Client: Which surface does this nanobody cover? Its target is the N-terminal domain of Arabidopsis thaliana VPS28 homolog 2.

Target sequence: MMEVKLWNDKREREMYENFAELFAIIKATEKLEKAYIRDLINPSEYESECQKLIVHFKTLSATLKDTVPNIERFADTYKMDCPAALYRLVTSGLPATVE

Starting nanobody: EVQLLESGGGEVQPGGSLRLSCAASGFTFSSKFMSWYRQAPGKQREWVSTIDTSGNTDYAESVKGRFTISRDNAKNTLYLQMSSLRAEDTAVYYCAAYGVSGKPSGNTRYDNGRYWGQGTLVTVKP

This is the structural model for those sequences.
């Protein structure tokens, strides 16, 4: 009983921590894409940072596949107005510089 | 096929006004970020303004208060209202669409994640 409760509590906490991380990745990607559009970051720096976010997103989305099967619905659920990030992470999967 | 066609450029005196238009086709216009960029002779291209899918606008500091970006989703048209024009605003102005998939057609180019029109020249006479 106690072992099951501790495991369930730990698993539930890890799930919410992963949700927070997913939220952060999507927000960071939106800011990065907007900075690139506005010429606030050079193409080389943009590509390096974007690739890191894409790799992190792919790893995390695989971990969350059973609990967040639809990333766009996750973003809608949490009121994330992040269309550039969703295009980049979900639709494209590649930095703008190498599309 | 993705097409962007700028128009409305011309010659104007300092302090004058112009309105640029960009006709878009081949994608769902209302769901895409649209921007204006400009390139003066011998200079690098620079960002001018962006309008997002919710109608929020942003501007380069050099044009803030003088230029207004807008869109008409029913006509698939992007606009840039320029006022209080200065000699430093002389440039070829480009319409750009971000996050668009498709094949470019006509004089539309794809570069660095954006589709670009051929541009329209704005000349502010000294």
């Amino acid at each position: 009983m106690m072992e099951v409760k501790l495991w369930n509590d730990k698993r539930e906490r890890e799930m919410y921590e992963n949700f927070a991380e997913l939220f952060a990745i999507i927000k960071a990607t939106e800011k990065l894409e907007k900075a690139y559009i506005r010429d606030l970051i050079n193409p080389s720096e943009y590509e390096s940072e974007c690739q890191k976010l894409i790799v992190h997103f792919k790893t995390l989305s695989a971990t969350l596949k059973d609990t967040v099967p639809n990333i766009e619905r996750f973003a809608d659920t949490y009121k994330m107005d992040c269309p550039a990030a969703l295009y980049r992470l979900v639709t494209s999967g590649l930095p703008a510089t190498v599309e | 096929e993705v097409q962007l066609l700028e128009s409305g450029g011309g010659e104007v005196q300092p302090g004058g006004s112009l309105r640029l238009s960009c006709a878009a086709s081949g994608f769902t216009f209302s769901s895409k970020f649209m921007s204006w960029y400009r390139q003066a002779p011998g200079k690098q291209r620079e960002w001018v303004s962006t309008i997002d899918t919710s109608g929020n606008t942003d501007y380069a500091e050099s044009v803030k208060g003088r230029f207004t970006i807008s869109r008409d989703n029913a006509k698939n048209t992007l606009y840039l209202q320029m006022s209080s024009l200065r000699a430093e605003d002389t440039a070829v102005y480009y319409c750009a669409a971000y996050g668009v998939s498709g094949k470019p057609s006509g004089n539309t180019r794809y570069d660095n994640g954006r589709y670009w029109g051929q541009g329209t020249l704005v000349t502010v006479k000294p």

Consultant: It covers a mostly helical patch where the target's nonpolar Ile37, Pro83 and Ala84 lie among charged residues such as Glu33, Arg38 and Asp81. Every structure and outcome here is predicted, and none comes from measurement. Numbering is sequential along each chain, with no antibody scheme.

Client: The first step combines F33I in CDR1 and D58Y in CDR2. If I order it, should I expect better or worse binding?

Consultant: Neither, predicted binding is about the same, so the start remains our reference, the best design so far. The binder's Phe33 rests against target Lys34, Ile37, Pro83 and Ala84, and its Asp58 pairs with target Arg38. The variant docks differently, with both new side chains meeting target Lys58, so the tie says little about their fit at the original site.

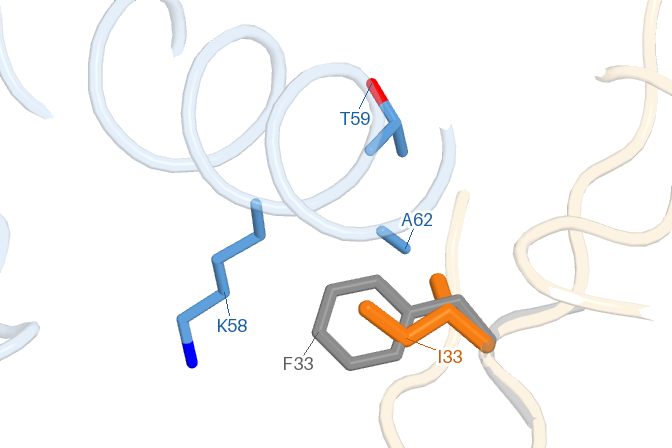
F33I near target Lys58, Thr59 and Ala62, with the old binder overlaid on the new pose, the old side chain gray, the new one orange and target residues blue. Here and below, any dashes link polar atoms that lie close in one sampled model; a bond that most other predictions lack is treated as absent in the text.

Client: What is the effect of S54R in CDR2 with S101P in CDR3?

Consultant: Positive, slightly, in the prediction, and this becomes the reference. Binder Ser54 only grazes target Asp81, whereas the longer, positive arginine forms a salt bridge with it. Proline gives up Ser101's faint contact with target Tyr87. The bridge is a plausible cause, but this step cannot separate the mutations.

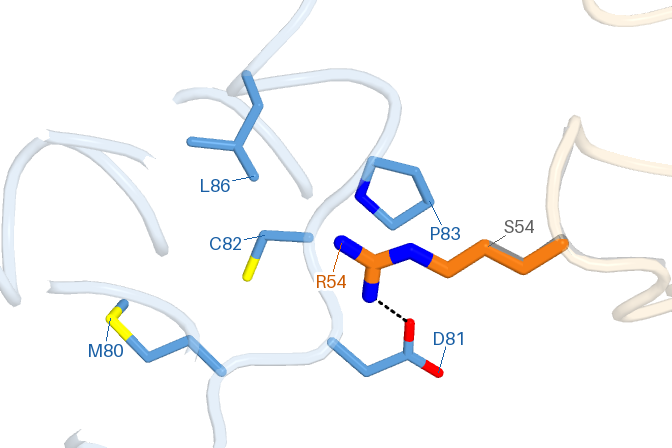
S54R near target Met80, Asp81, Cys82, Pro83 and Leu86, with the old binder overlaid on the new pose.

Client: Does R54S with P101K reduce affinity?

Consultant: No, predicted affinity seems steady, and the reference stays. Serine replaces the salt bridge to target Asp81 with a hydrogen bond, while Lys101, unlike proline, brushes target Tyr87 and Thr91. Either mutation could be masking the other's effect.

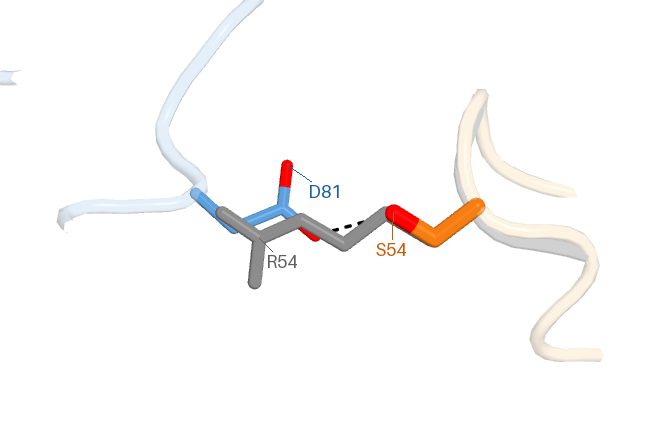
R54S beside target Asp81, with the old binder overlaid on the new pose.

Client: If we make K32L in CDR1 and D52R in CDR2, do we lose affinity?

Consultant: Yes, predicted affinity falls sharply. Leucine loses Lys32's light touch on target Tyr87. Binder Asp52 sits near the like-charged target Asp81, and arginine bridges to both that residue and Glu30, but it also approaches the target's positive Lys34. Meanwhile, binder Arg54 and Asp58 lose their bridges to target Asp81 and Arg38. Fixing one charge mismatch may upset the surrounding pairs, though K32L could share the blame.

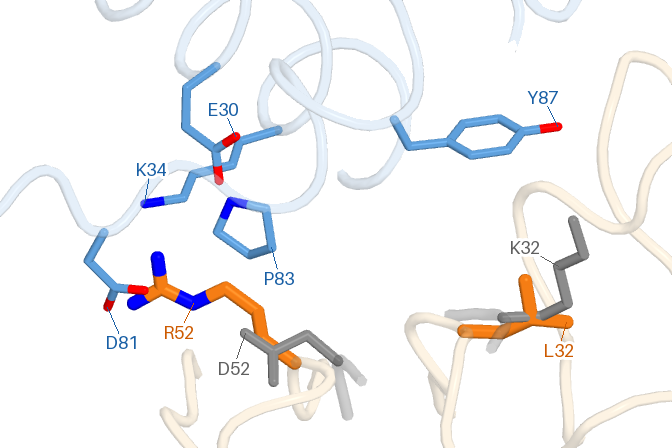
D52R and K32L with target Glu30, Lys34, Asp81, Pro83 and Tyr87.

Client: Would N56I in CDR2 with N112F in CDR3 bind better or worse than the reference?

Consultant: Worse; modelled binding drops. Isoleucine cannot reproduce Asn56's side-chain hydrogen bond to target Asp81. Phe112 keeps the asparagine's backbone bond to target Tyr36 and its contact with Pro43. That makes N56I the likelier culprit, although it is not isolated.

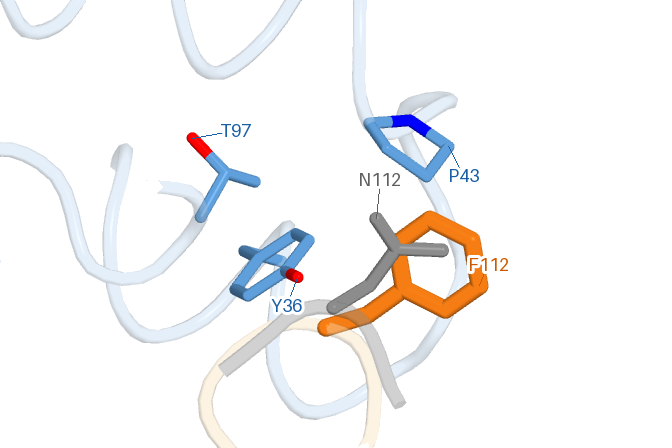
N112F with target Tyr36, Pro43 and Thr97.

Client: What is the effect of N112G alone?

Consultant: Neutral, by prediction, so the reference stands. Glycine loses the bond to target Tyr36 and the packing against Pro43, while binder Tyr110 gains contact with target Glu99. The asparagine's contacts appear dispensable, or are compensated elsewhere.

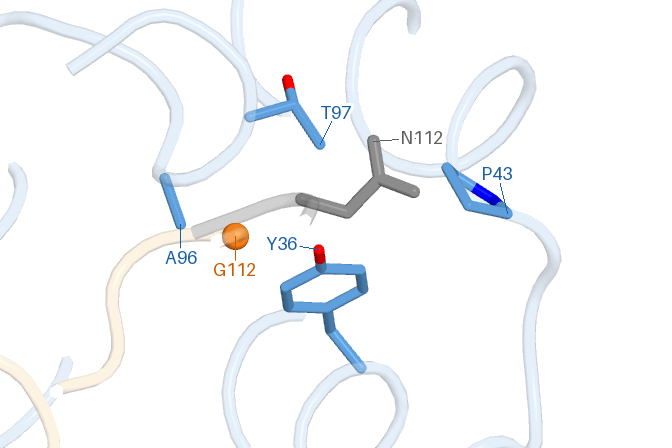
N112G with target Tyr36, Pro43, Ala96 and Thr97.

Client: Does V100L in CDR3 reduce affinity?

Consultant: No, computed affinity seems to increase, making this the reference. Valine has no lasting target contact, while the longer leucine just reaches target Tyr87 and Glu99. Binder Arg114 also shifts its hydrogen bond from the backbone of target Ile37 to that of Tyr36. These small changes don't clearly explain the gain.

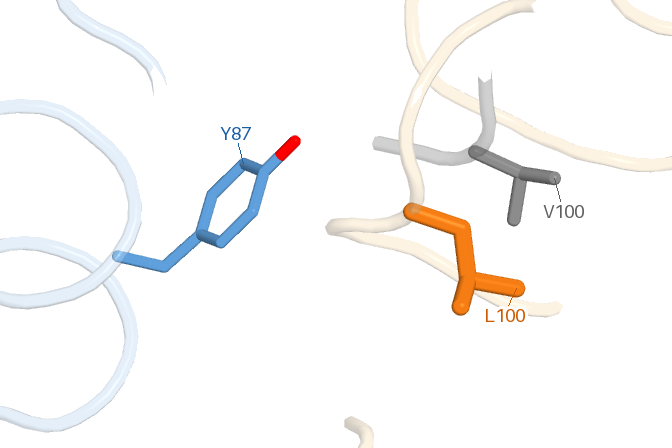
V100L beside target Tyr87.

Client: If we reverse that with L100V and add Y110R in CDR3, do we lose affinity?

Consultant: No, we are predicted to gain it, and this becomes the reference. Val100 is again out of steady contact. Tyr110 hydrogen-bonds to target Glu99, and arginine bonds to that residue's backbone, while binder Tyr98 gains a bond to target Tyr46. Only Y110R distinguishes this design from the reference before V100L, so it earns the credit for the gain over that design.

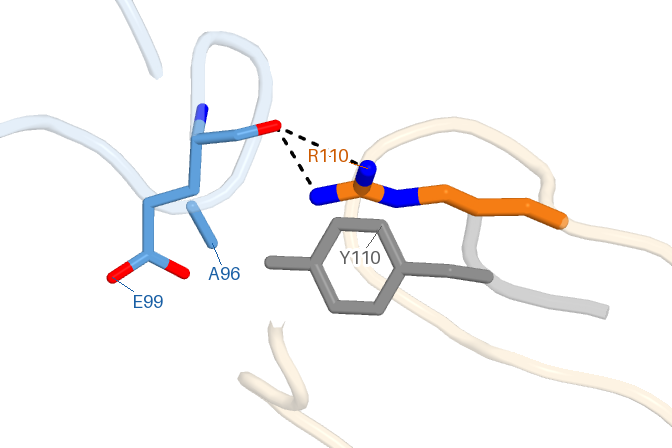
Y110R with target Ala96 and Glu99.

Client: I'm considering ordering Y98E, in CDR3. Better or worse?

Consultant: Far worse; predicted binding drops steeply. Tyr98 hydrogen-bonds to target Glu33 and Tyr46 and nestles against Glu33, Tyr36, Ile37 and Ala96. Glutamate retains only the Ile37 contact. It probably suffers both from losing the ring and from bringing negative charge near Glu33.

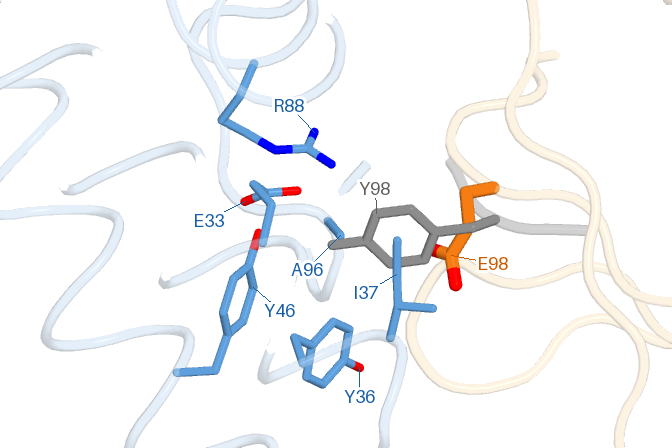
Y98E with target Glu33, Tyr36, Ile37, Tyr46, Arg88 and Ala96.

Client: What is the effect of P104V with R110Y, both in CDR3?

Consultant: Negative, in the prediction. Valine leans on target Glu99, where proline has no stable contact, and tyrosine replaces arginine's backbone bond with its own hydrogen bond and packing there. However, binder Trp47 and Thr50 come away from target Ile37. Added contact at Glu99 may not repay that loss, and the result agrees with tyrosine's earlier showing at 110.

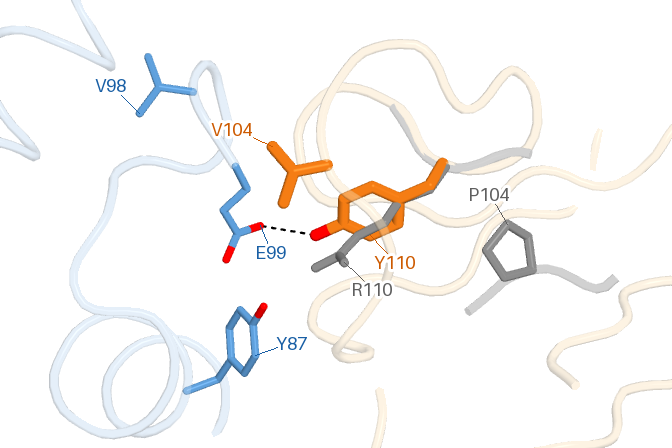
R110Y and P104V near target Tyr87, Val98 and Glu99, with the old binder overlaid on the new pose.

Client: Does T53K in CDR2 with N112S reduce affinity?

Consultant: Yes, modelled affinity seems to decrease greatly. Thr53 skims target Pro83, whereas lysine reaches target Tyr87 and Thr91, and Ser112 loses the backbone bond to target Tyr36. The pose shifts, separating binder Phe33 from Pro83 and binder Arg54 from target Asp81. Since glycine is tolerated at 112, I suspect the long lysine, but that is an inference.

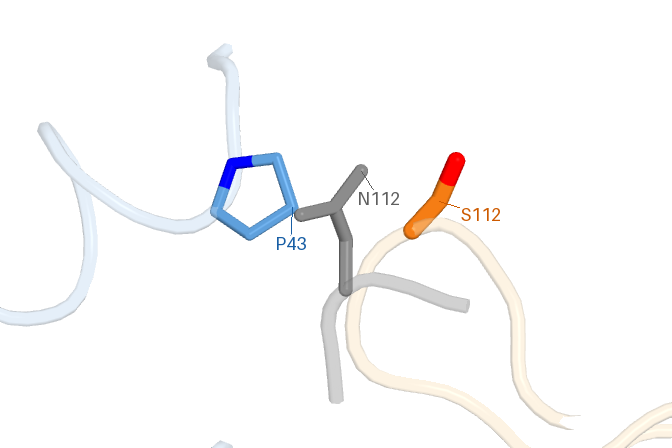
N112S beside target Pro43, with the old binder overlaid on the new pose.

Client: If we make R54S by itself, do we lose affinity?

Consultant: Yes, predicted affinity falls. Arginine bridges to target Asp81 and lies against Pro83, while serine hardly reaches Asp81. Binder Asn56 loses its bond to Asp81 too. This isolates position 54 and supports a long, positive side chain there.

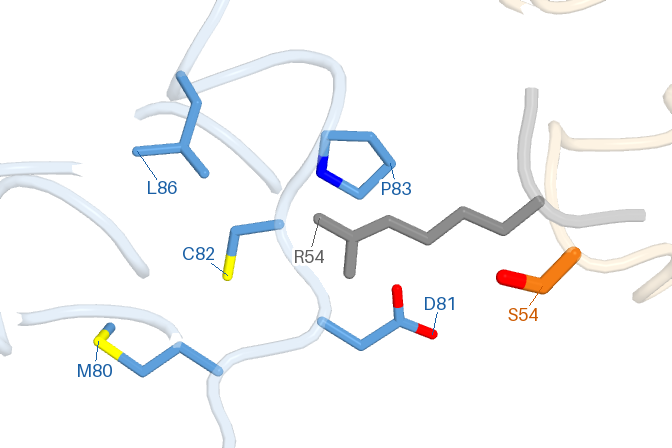
R54S with target Met80, Asp81, Cys82, Pro83 and Leu86.

Client: Would R110Q bind better or worse?

Consultant: Neither, it is expected to be about the same, and the reference keeps arginine. Glutamine gives up the bond to the backbone of target Glu99 and merely brushes that residue. Neither the bond nor the charge seems essential, so the benefit of Y110R may come mostly from removing tyrosine.

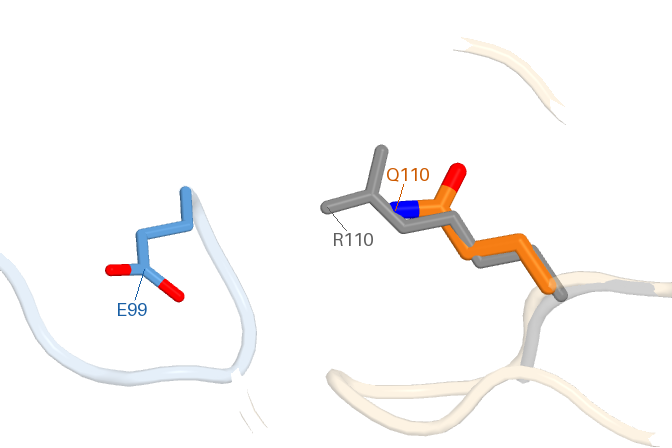
R110Q beside target Glu99.

Client: What is the effect of R54S together with N107T in CDR3?

Consultant: Slightly negative, as computed. Serine trades arginine's salt bridge and its contact with target Pro83 for a hydrogen bond to target Asp81. That bond may soften the loss, as it might alongside P101K. Neither residue at binder position 107 holds a target contact.

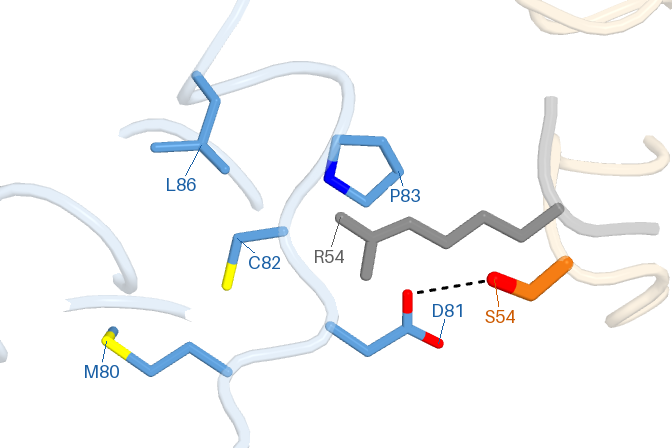
R54S with target Met80, Asp81, Cys82, Pro83 and Leu86.

Client: Does N107S reduce affinity?

Consultant: No, predicted affinity seems steady, and the reference is unchanged. Neither asparagine nor serine engages the target consistently, which probably explains why this small polar swap is tolerated.

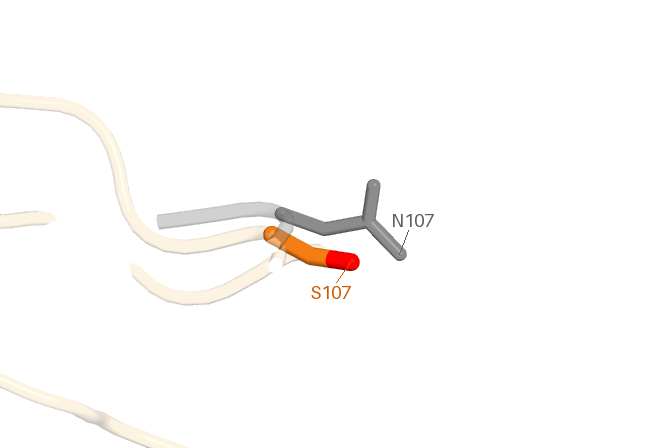
N107S, with no target residue close enough to be drawn.

Client: If we make F33L, do we lose affinity?

Consultant: Yes, modelled affinity falls a long way. Phe33 spans target Ile37, Pro83 and Ala84, while leucine keeps only Pro83 and Ala84. Binder Arg54 also loses its bridge to target Asp81, and binder Tyr98 its bond to target Tyr46. Being hydrophobic seems insufficient in this pose; the earlier isoleucine variant holds level, but with another mutation and a different docking.

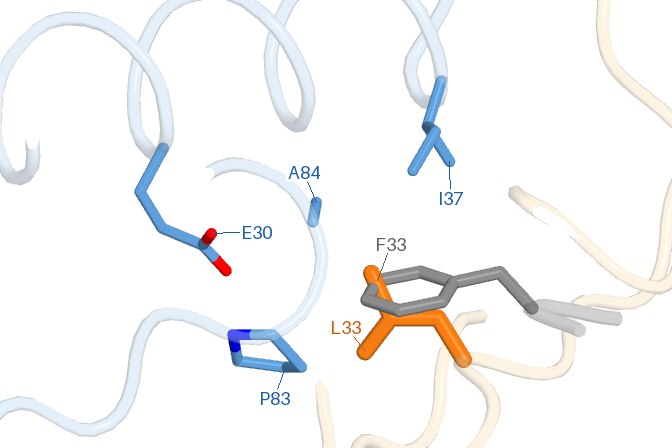
F33L with target Glu30, Ile37, Pro83 and Ala84.

Client: Which design is best overall?

Consultant: The reference from the L100V and Y110R step. It differs from the start by S54R, S101P and Y110R, and is predicted to bind far better, with a confidently modelled interface.

Final sequence: EVQLLESGGGEVQPGGSLRLSCAASGFTFSSKFMSWYRQAPGKQREWVSTIDTRGNTDYAESVKGRFTISRDNAKNTLYLQMSSLRAEDTAVYYCAAYGVPGKPSGNTRRDNGRYWGQGTLVTVKP

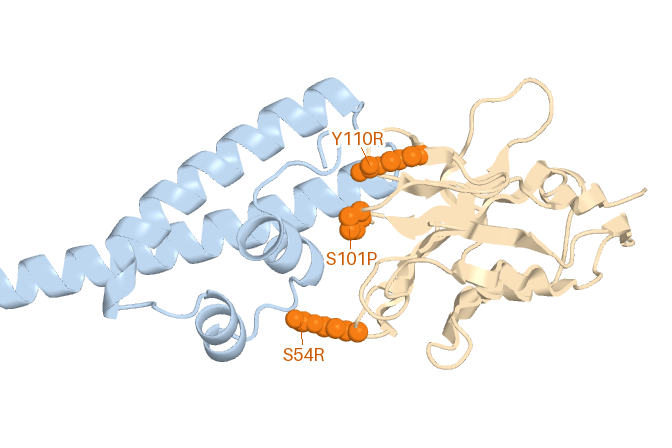
The whole final complex, with the target pale blue, the binder pale orange and side chains that differ from the start as orange spheres.

Client: So what does this target want from a binder?

Consultant: The predictions favor aromatic residues around target Ile37: binder Phe33, reaching across to target Pro83 and Ala84, and binder Tyr98, bonding to target Glu33 and Tyr46. They also favor arginine at binder position 54 and, less certainly, a hydrogen-bonding residue at 56, both facing target Asp81.

The binder's Tyr37, Trp47 and Thr50 also contact target Ile37, and its Asp58 and Arg114 pair with target Arg38 and Asp39, though no mutation isolates their worth. At binder position 110, arginine or glutamine is favored over tyrosine, while 107 accepts serine and 112 glycine.

The predictions argue against leucine at 33, glutamate at 98 and serine at 54. Long, positive residues at 52 or 53 also look risky, although each appears only in a paired mutation. In both cases, new contacts come at the expense of established ones.